# Editing a nanobody against an Egicoccus halophilus cupin

The target was a cupin domain protein from Egicoccus halophilus. Its site combined a loop running from E30 to V37, a helix bearing E41, V42, Q45, L46 and E49, and a strand from A58 to T61 that continues into a loop as far as T65.

Target sequence: MPFRGSDRDGTRQSGAHMNEQASSNPNVDERTPTPPVDLQEVGTQLMEEARGHDSGRAALTLTPTGGGPLKQTLLALCAGQGLAEHPSPGPATIQVLTGVGTLTSGGDELRLTPGSWAPVPLDRHAVSAEEDLLALLTVVPGTR

Starting nanobody: EVQLVESGGGLVQAGGSLRLSCVASGITLNRFMMAWYRQPPGNERDWVATIVLNLIKQADSVKGRFTVSRDNAKNTLYLQMNSLEPEDTATYYCWDNLSNIWGQGTLVTVSS

Predicted structure:
Amino acid sequence: MPFRGSDRDGTRQSGAHMNEQASSNPNVDERTPTPPVDLQEVGTQLMEEARGHDSGRAALTLTPTGGGPLKQTLLALCAGQGLAEHPSPGPATIQVLTGVGTLTSGGDELRLTPGSWAPVPLDRHAVSAEEDLLALLTVVPGTR
Amino acid sequence: EVQLVESGGGLVQAGGSLRLSCVASGITLNRFMMAWYRQPPGNERDWVATIVLNLIKQADSVKGRFTVSRDNAKNTLYLQMNSLEPEDTATYYCWDNLSNIWGQGTLVTVSS
């Protein structure tokens, strides 16, 4: 059972503690919203970047630093390429937008197709692309 | 320390042009979603334009008149404003999505 925050003896300013203040406020009362981003359109550009890299991959972090623990990253992998085996930094999911790939963990393989959503194991895992793969990774990294 | 600094504002007559610059330090601009906003006197900040990778989107009110570009070697975002109208009078801000940081703004005044 991993400990997080809740186990520290360090006195917290409980009460008003919360990240709300730090991340929160490009004051909605003081600006109009940024228009939504079309991930298919961005993904097409990101795949072009991936094709230009020797690794055949590119990634784009979508979530701001300091906006809270949630991280979302758009990942482009050219067919035949992938991410080498590595542990997840925290609870995570993968959602496929286009293409076909495989999530591998512990000897098990799960095929990913457009519209697939899968939890990513905390243990070591790998992702490979059978077809040019565009996927959205979501993770909440461990605080410790 | 991460900072964004806008420059290039000033007084210009209607029909004129200005180019605004936003210089970043402490971060690299080449991958992040960035945007230009403007705040007319007494109003909220209105979205003007966004750049993500090489994709550029602009508010309808400035489409065809304003152009966004980025020079990664200089870590600078630009807003080229042409055919300026008095309604373009505002303090212009750049914003970086990933750091969630704003610049201090640069004032553009368009006189009739």

Residues are numbered sequentially along each chain, without an antibody numbering scheme. All structures and binding effects were computed, and none was tested by experiment.

At the start, the binder's CDR2 lay against the helix, its CDR3 reached the loop around target T65, and its framework residues Y37, E44, R45 and W47 met the loop around target T32. Every edit below was made in the binder.

## Mutant 1: N97V

N97V, in CDR3, left the binder far less likely to bind, by the model. The asparagine had only grazed target L62, T63 and P64, yet with valine no reliable binding arrangement emerged. Such faint contacts did not explain the loss, and the starting design was kept.

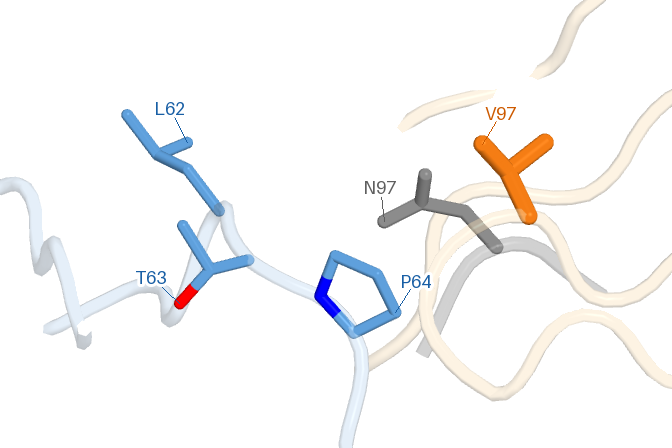
N97V laid onto the earlier design's pose near target L62, T63 and P64, with the old side chain gray, the new one orange and target residues blue. Throughout, dashed lines are the polar contacts of just the one model drawn; the description keeps to bonds found in a majority of the models.

## Mutant 2: L98K

L98K, also in CDR3, was predicted to be harmless but no help, and was not kept. Leucine had rested against target T61, P64 and T65. Lysine gave up that packing but retained a backbone-to-backbone hydrogen bond with T65, suggesting that the main chain mattered more here than the side chain.

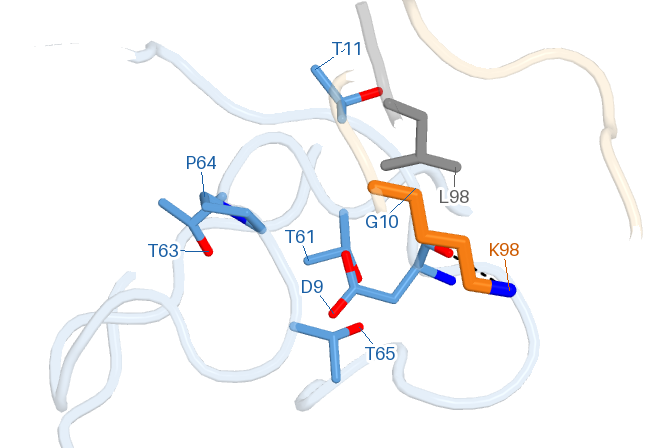
L98K beside target T61, T63, P64 and T65.

## Mutant 3: V52G, L53R, L98A and S99L

These four edits together ranked about level with the starting design and were dropped. The binder moved to a different site. Its V52 and L53 had covered the target helix, whereas R53 formed a salt bridge with target E109, and the backbone of A98 bonded to target R111. A similar rank thus concealed a different interface.

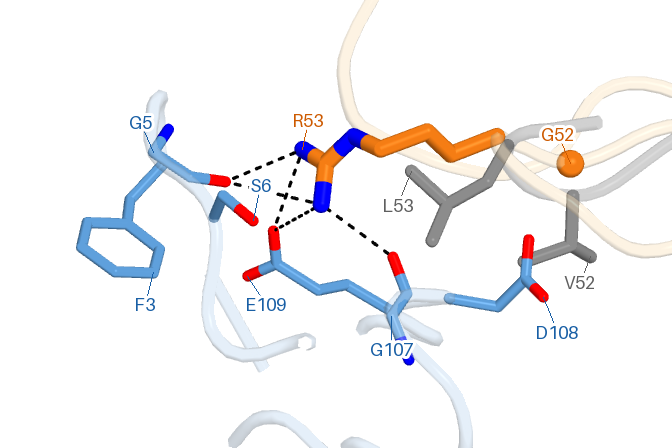
L53R and V52G near target G107, D108 and E109, with the old binder laid onto the new pose.

## Mutant 4: L29F, F32Y, L55V and L98A

This mutant was expected to be a stronger binder than the start, and it became the best design so far. In CDR1, F32 had made no lasting contact, but Y32 settled against target L46 and L60. Position 29 stayed out of contact. In CDR2, V55 still met target E41 and V42 but no longer Q45, while A98 kept a backbone hydrogen bond to target T65.

As the binder shifted, its N54 gained a hydrogen bond to target Q45 and its R31 lost a salt bridge to target E49. No single edit could be credited from this mutant alone.

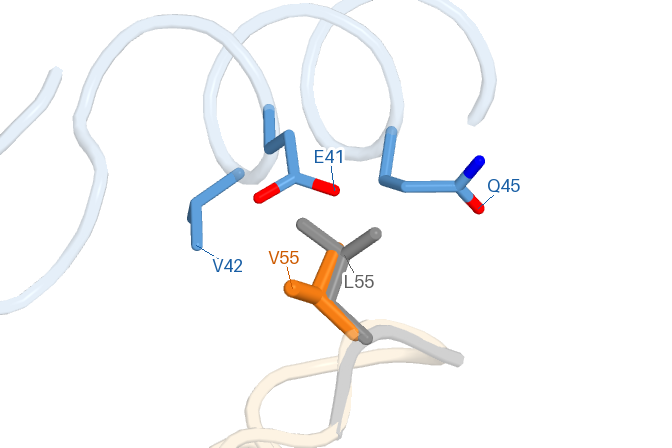
L55V beside target E41, V42 and Q45, with the old binder laid onto the new pose.

## Mutant 5: N97F

N97F ranked lower than the best design so far and was discarded. Asparagine now donated a hydrogen bond to the backbone of target T61. Phenylalanine lay against target T63 and P64 but could not make that bond, and binder Y32 lost touch with target L60. Added nonpolar surface seemed a poor substitute for the small amide.

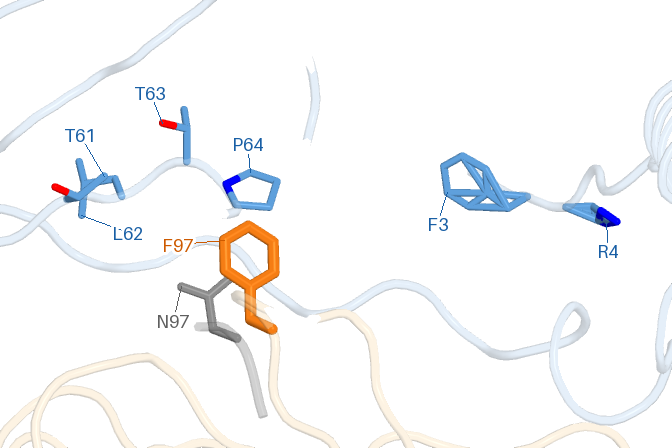
N97F beside target T61, L62, T63 and P64.

## Mutant 6: N100D

N100D, in CDR3, made little predicted difference and was not adopted. Asparagine had touched target P64 and T65 and bonded to the T65 backbone. Aspartate, which lacks the amide donor, kept only the P64 contact. New contacts from binder Y37 and R45 to target R31 may have offset the loss.

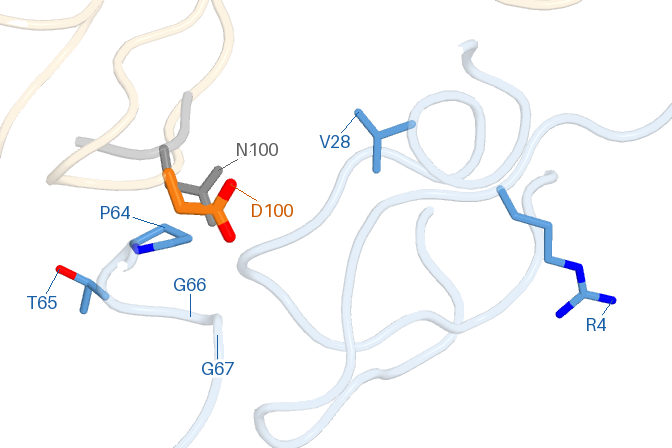
N100D near target P64, T65 and G66.

## Mutant 7: G26S, Y32F, N97G and S99T

Together these edits were predicted to be harmful, and none was carried forward. The binder docked differently: F32 lacked the tyrosine's contacts with target L46 and L60, and G97 lacked the asparagine's bond to target T61. Positions 26 and 99 had no stable contact before or after. The blame could not be divided among the four.

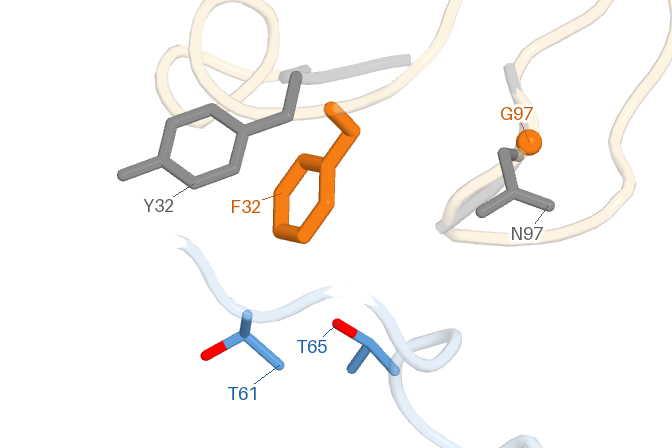
Y32F and N97G near target T61 and T65, with the old binder laid onto the new pose.

## Mutant 8: Y32F

Y32F alone was expected to give a weaker binder, so tyrosine stayed. Removing just the hydroxyl cost the ring its place against target L46 and L60, and the return of the salt bridge from binder R31 to target E49 did not compensate. No hydrogen bond had been seen for that hydroxyl, but it may have helped orient the ring at the polar edge of the leucine patch.

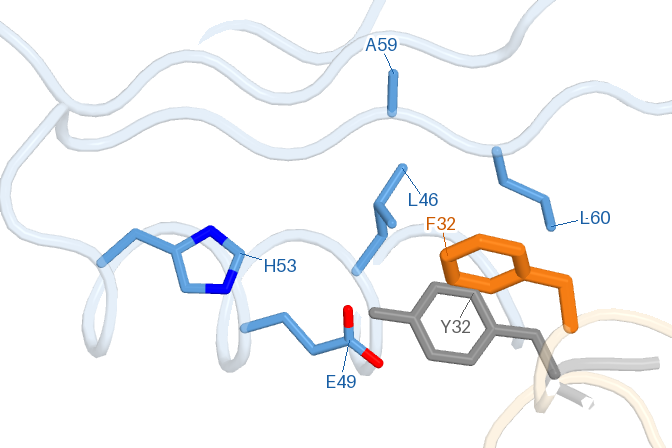
Y32F beside target L46, E49 and L60.

## Mutant 9: N54G

With N54G, in CDR2, the rank was essentially unchanged, and the edit was left out. Asparagine had hydrogen-bonded to target Q45. Glycine did so through its backbone, and binder V55 also reached Q45, which probably made the side chain dispensable.

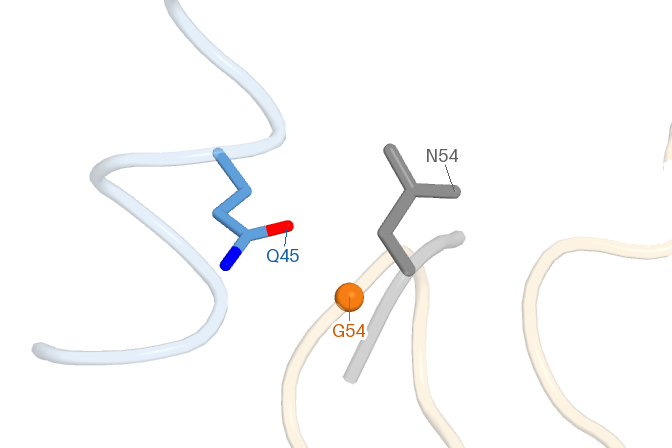
N54G beside target Q45.

## Mutant 10: W95F

W95F, at the base of CDR3, made binding less likely, by the model, and was rejected. Tryptophan had leaned on target P64, whereas the smaller ring only brushed target R31. Binder N97 also lost its bond to target T61, so the indole may have been supporting neighboring contacts.

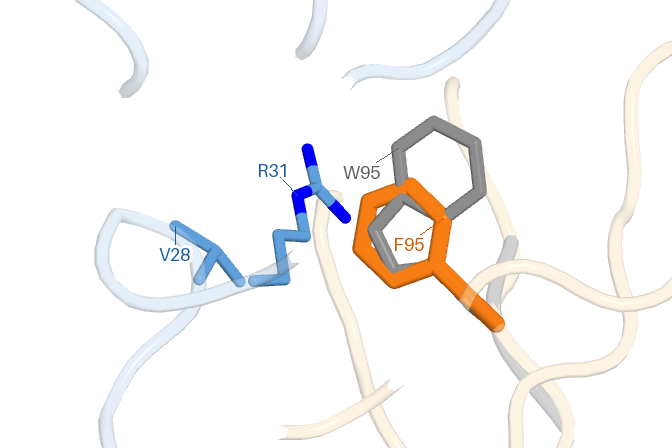
W95F near target V28 and R31, with the old binder laid onto the new pose.

## Mutant 11: L53V

L53V, in CDR2, ranked higher and became the best design so far. Valine touched the same target residues as leucine: Q45, L46 and E49. The changes lay elsewhere, as binder Y32 reached target A58 and A59, and binder Y37 bonded to the backbone of target T32, although binder W95 and N97 left target P64. The shorter side chain plausibly let the binder seat itself better against the strand.

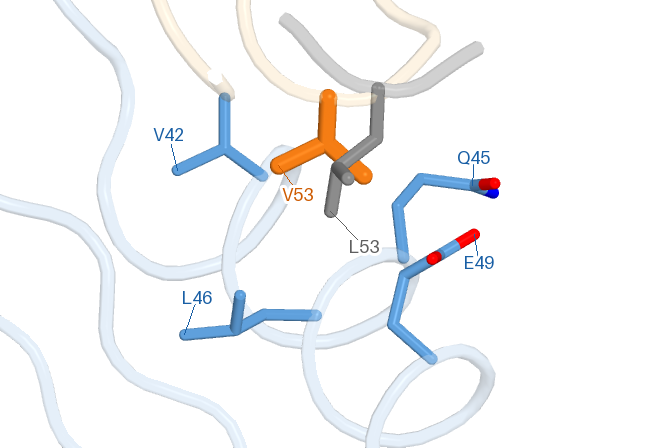
L53V beside target V42, Q45, L46 and E49.

## Mutant 12: G26Q, T28E, V55N and N100A

This combination was expected to be a much weaker binder and was set aside. Positions 26 and 28 remained out of contact. N55 kept the valine's contacts and added hydrogen bonds to target E41 and Q45, while A100 lost the asparagine's contact with target P64 and its bond to T65. The new polar contacts may not have repaid the cost of shedding water, but no edit was isolated.

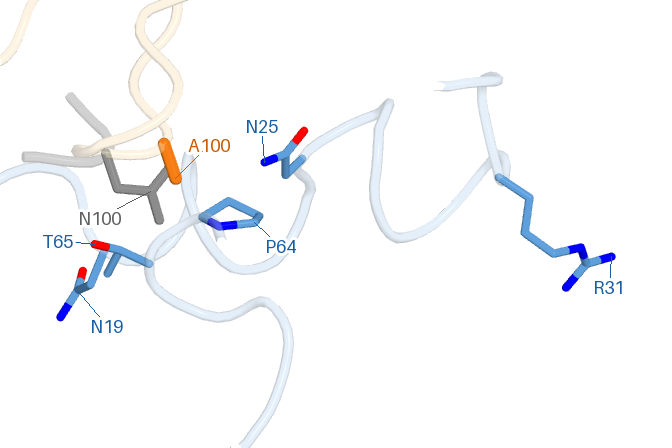
N100A near target R31, P64 and T65.

## Mutant 13: Q58Y

Q58Y, in CDR2, was predicted to be neutral and was not retained. Neither glutamine nor tyrosine held a contact with the target. A shift added framework contacts with target R31 and T32, without changing the rank appreciably.

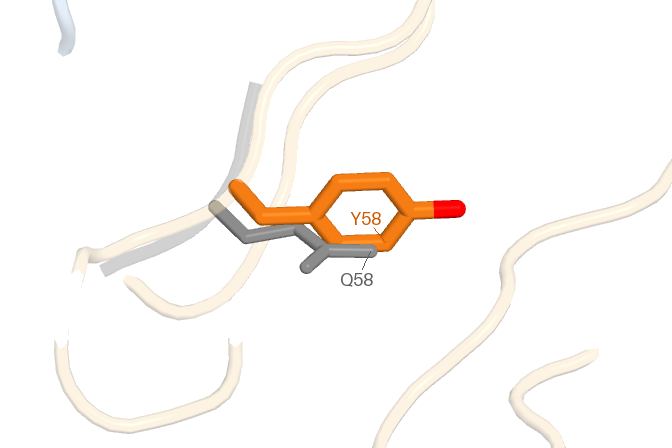
Q58Y, with no target residue close enough to be drawn.

## Mutant 14: M33Y

M33Y, in CDR1, was predicted to be helpful, making this the best design so far. Methionine had lain against target L60 and L62. Tyrosine instead met target V37 and hydrogen-bonded to target T34, while binder Y37 and R45 gained contacts along the same loop. A ring tipped with a hydroxyl appeared to suit this mix of nonpolar and polar groups.

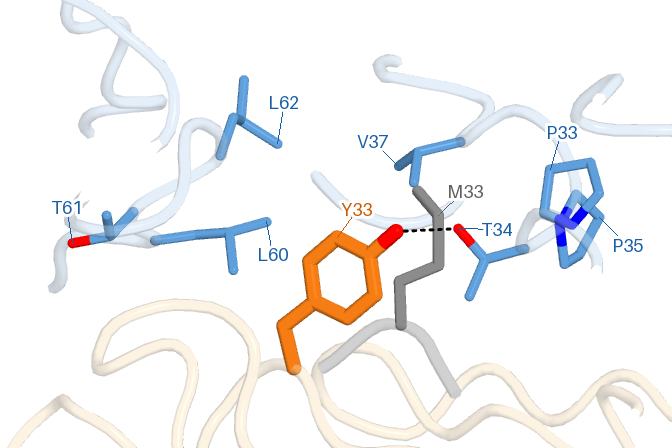
M33Y among target T34, V37, L60 and L62.

## Mutant 15: W95Y

W95Y ranked lower and was dropped. Tryptophan now rested against target R31, whereas tyrosine only skimmed target P64. Though the binder stayed in place, its Y33 lost the bond to target T34, and its Y37 lost contacts with target R31 and T32. As with phenylalanine, a single ring seemed too small to support the surrounding interface.

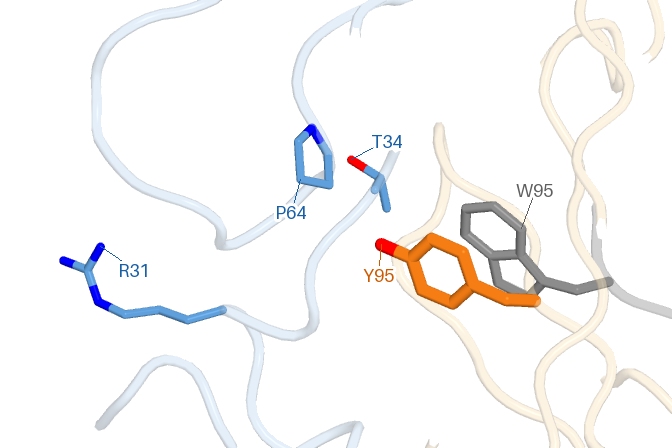
W95Y near target R31, T34 and P64.

## Mutant 16: W95E

The model found the W95E mutant far less likely to bind, and tryptophan was kept. Glutamate bonded to target N25 instead of engaging target R31, despite their opposite charges. The same Y33 and Y37 contacts disappeared from the binder as with W95Y, consistent with a need for a broad aromatic surface here.

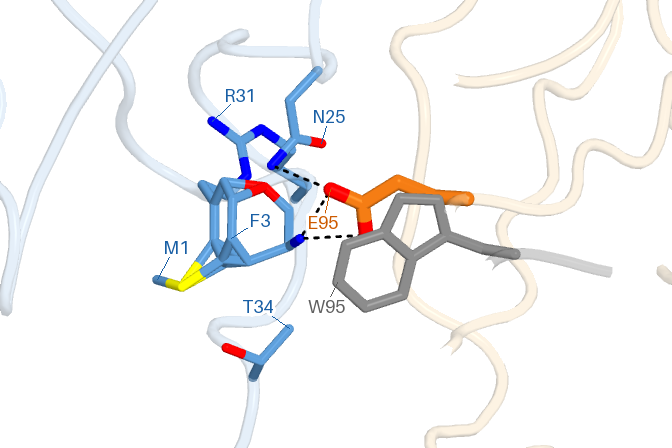
W95E near target N25, R31 and T34.

## Mutant 17: Y33R

Y33R was predicted to be very harmful and was rejected. Arginine bonded to the backbone of target L62 but gave up the tyrosine's contacts with target T34 and V37. Binder Y37 and R45 also lost part of their hold on that loop. A charged group probably fitted poorly in a space where methionine and tyrosine had both found nonpolar partners.

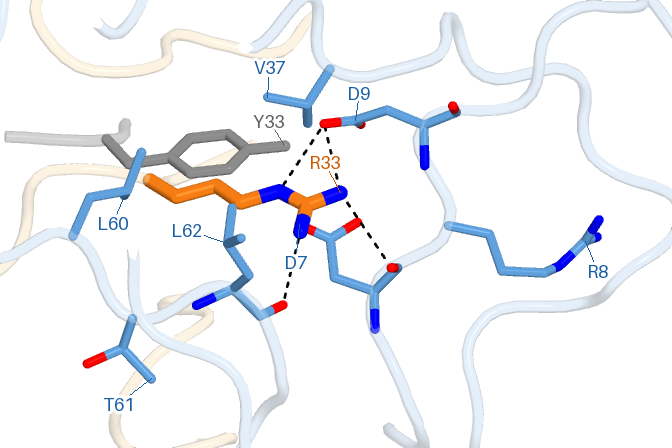
Y33R among target V37, L60, T61 and L62.

## Mutant 18: A59Y

A59Y, in CDR2, ranked about the same as the best design so far and was not kept. Neither residue made a lasting target contact. Binder T50 gained a contact with target T34, to no evident benefit.

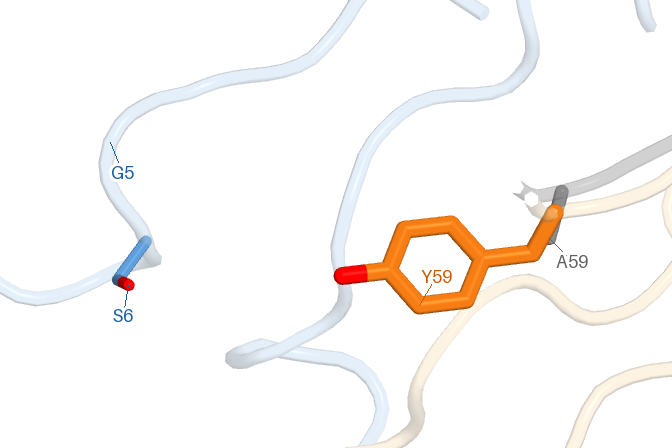
A59Y near target G5 and S6.

## The best design

Mutant 14 was the overall best, carrying L29F, F32Y, M33Y, L53V, L55V and L98A. It ranked far higher than the start, and its interface was predicted with confidence.

Final nanobody: EVQLVESGGGLVQAGGSLRLSCVASGITFNRYYMAWYRQPPGNERDWVATIVVNVIKQADSVKGRFTVSRDNAKNTLYLQMNSLEPEDTATYYCWDNASNIWGQGTLVTVSS

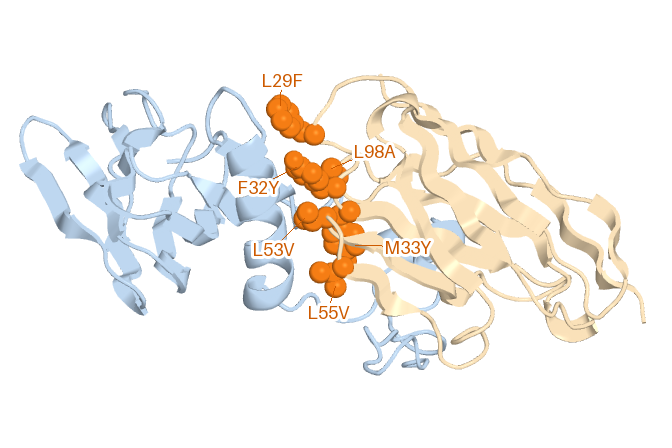
The final complex, with the target pale blue, the binder pale orange and side chains that differ from the start as orange spheres.

## What this target wants from a binder

The predictions favored two tyrosines in CDR1. In the final design, binder Y32 covered target L46, A59 and L60 and hydrogen-bonded to E49, while binder Y33 joined target T34 and V37. Against the helix, compact nonpolar side chains were favored: the binder had valines at 52, 53 and 55, though only V53 was tested as a single edit.

The target loop from E30 to P35 was held by binder Y37, E44, R45 and W47, partly through backbone hydrogen bonds. These framework residues were never edited. In CDR3, the predictions favored the large indole of W95 against target R31, and the small amide of N97 bonded to the backbone of target T61 and L62. Binder A98 and N100 completed the contact at target T65.

Binder positions 54, 58, 59, 98 and 100 each tolerated a single substitution without predicted gain. The changes to avoid were removing the hydroxyl at 32, placing arginine at 33, shrinking or charging W95, and making 97 nonpolar.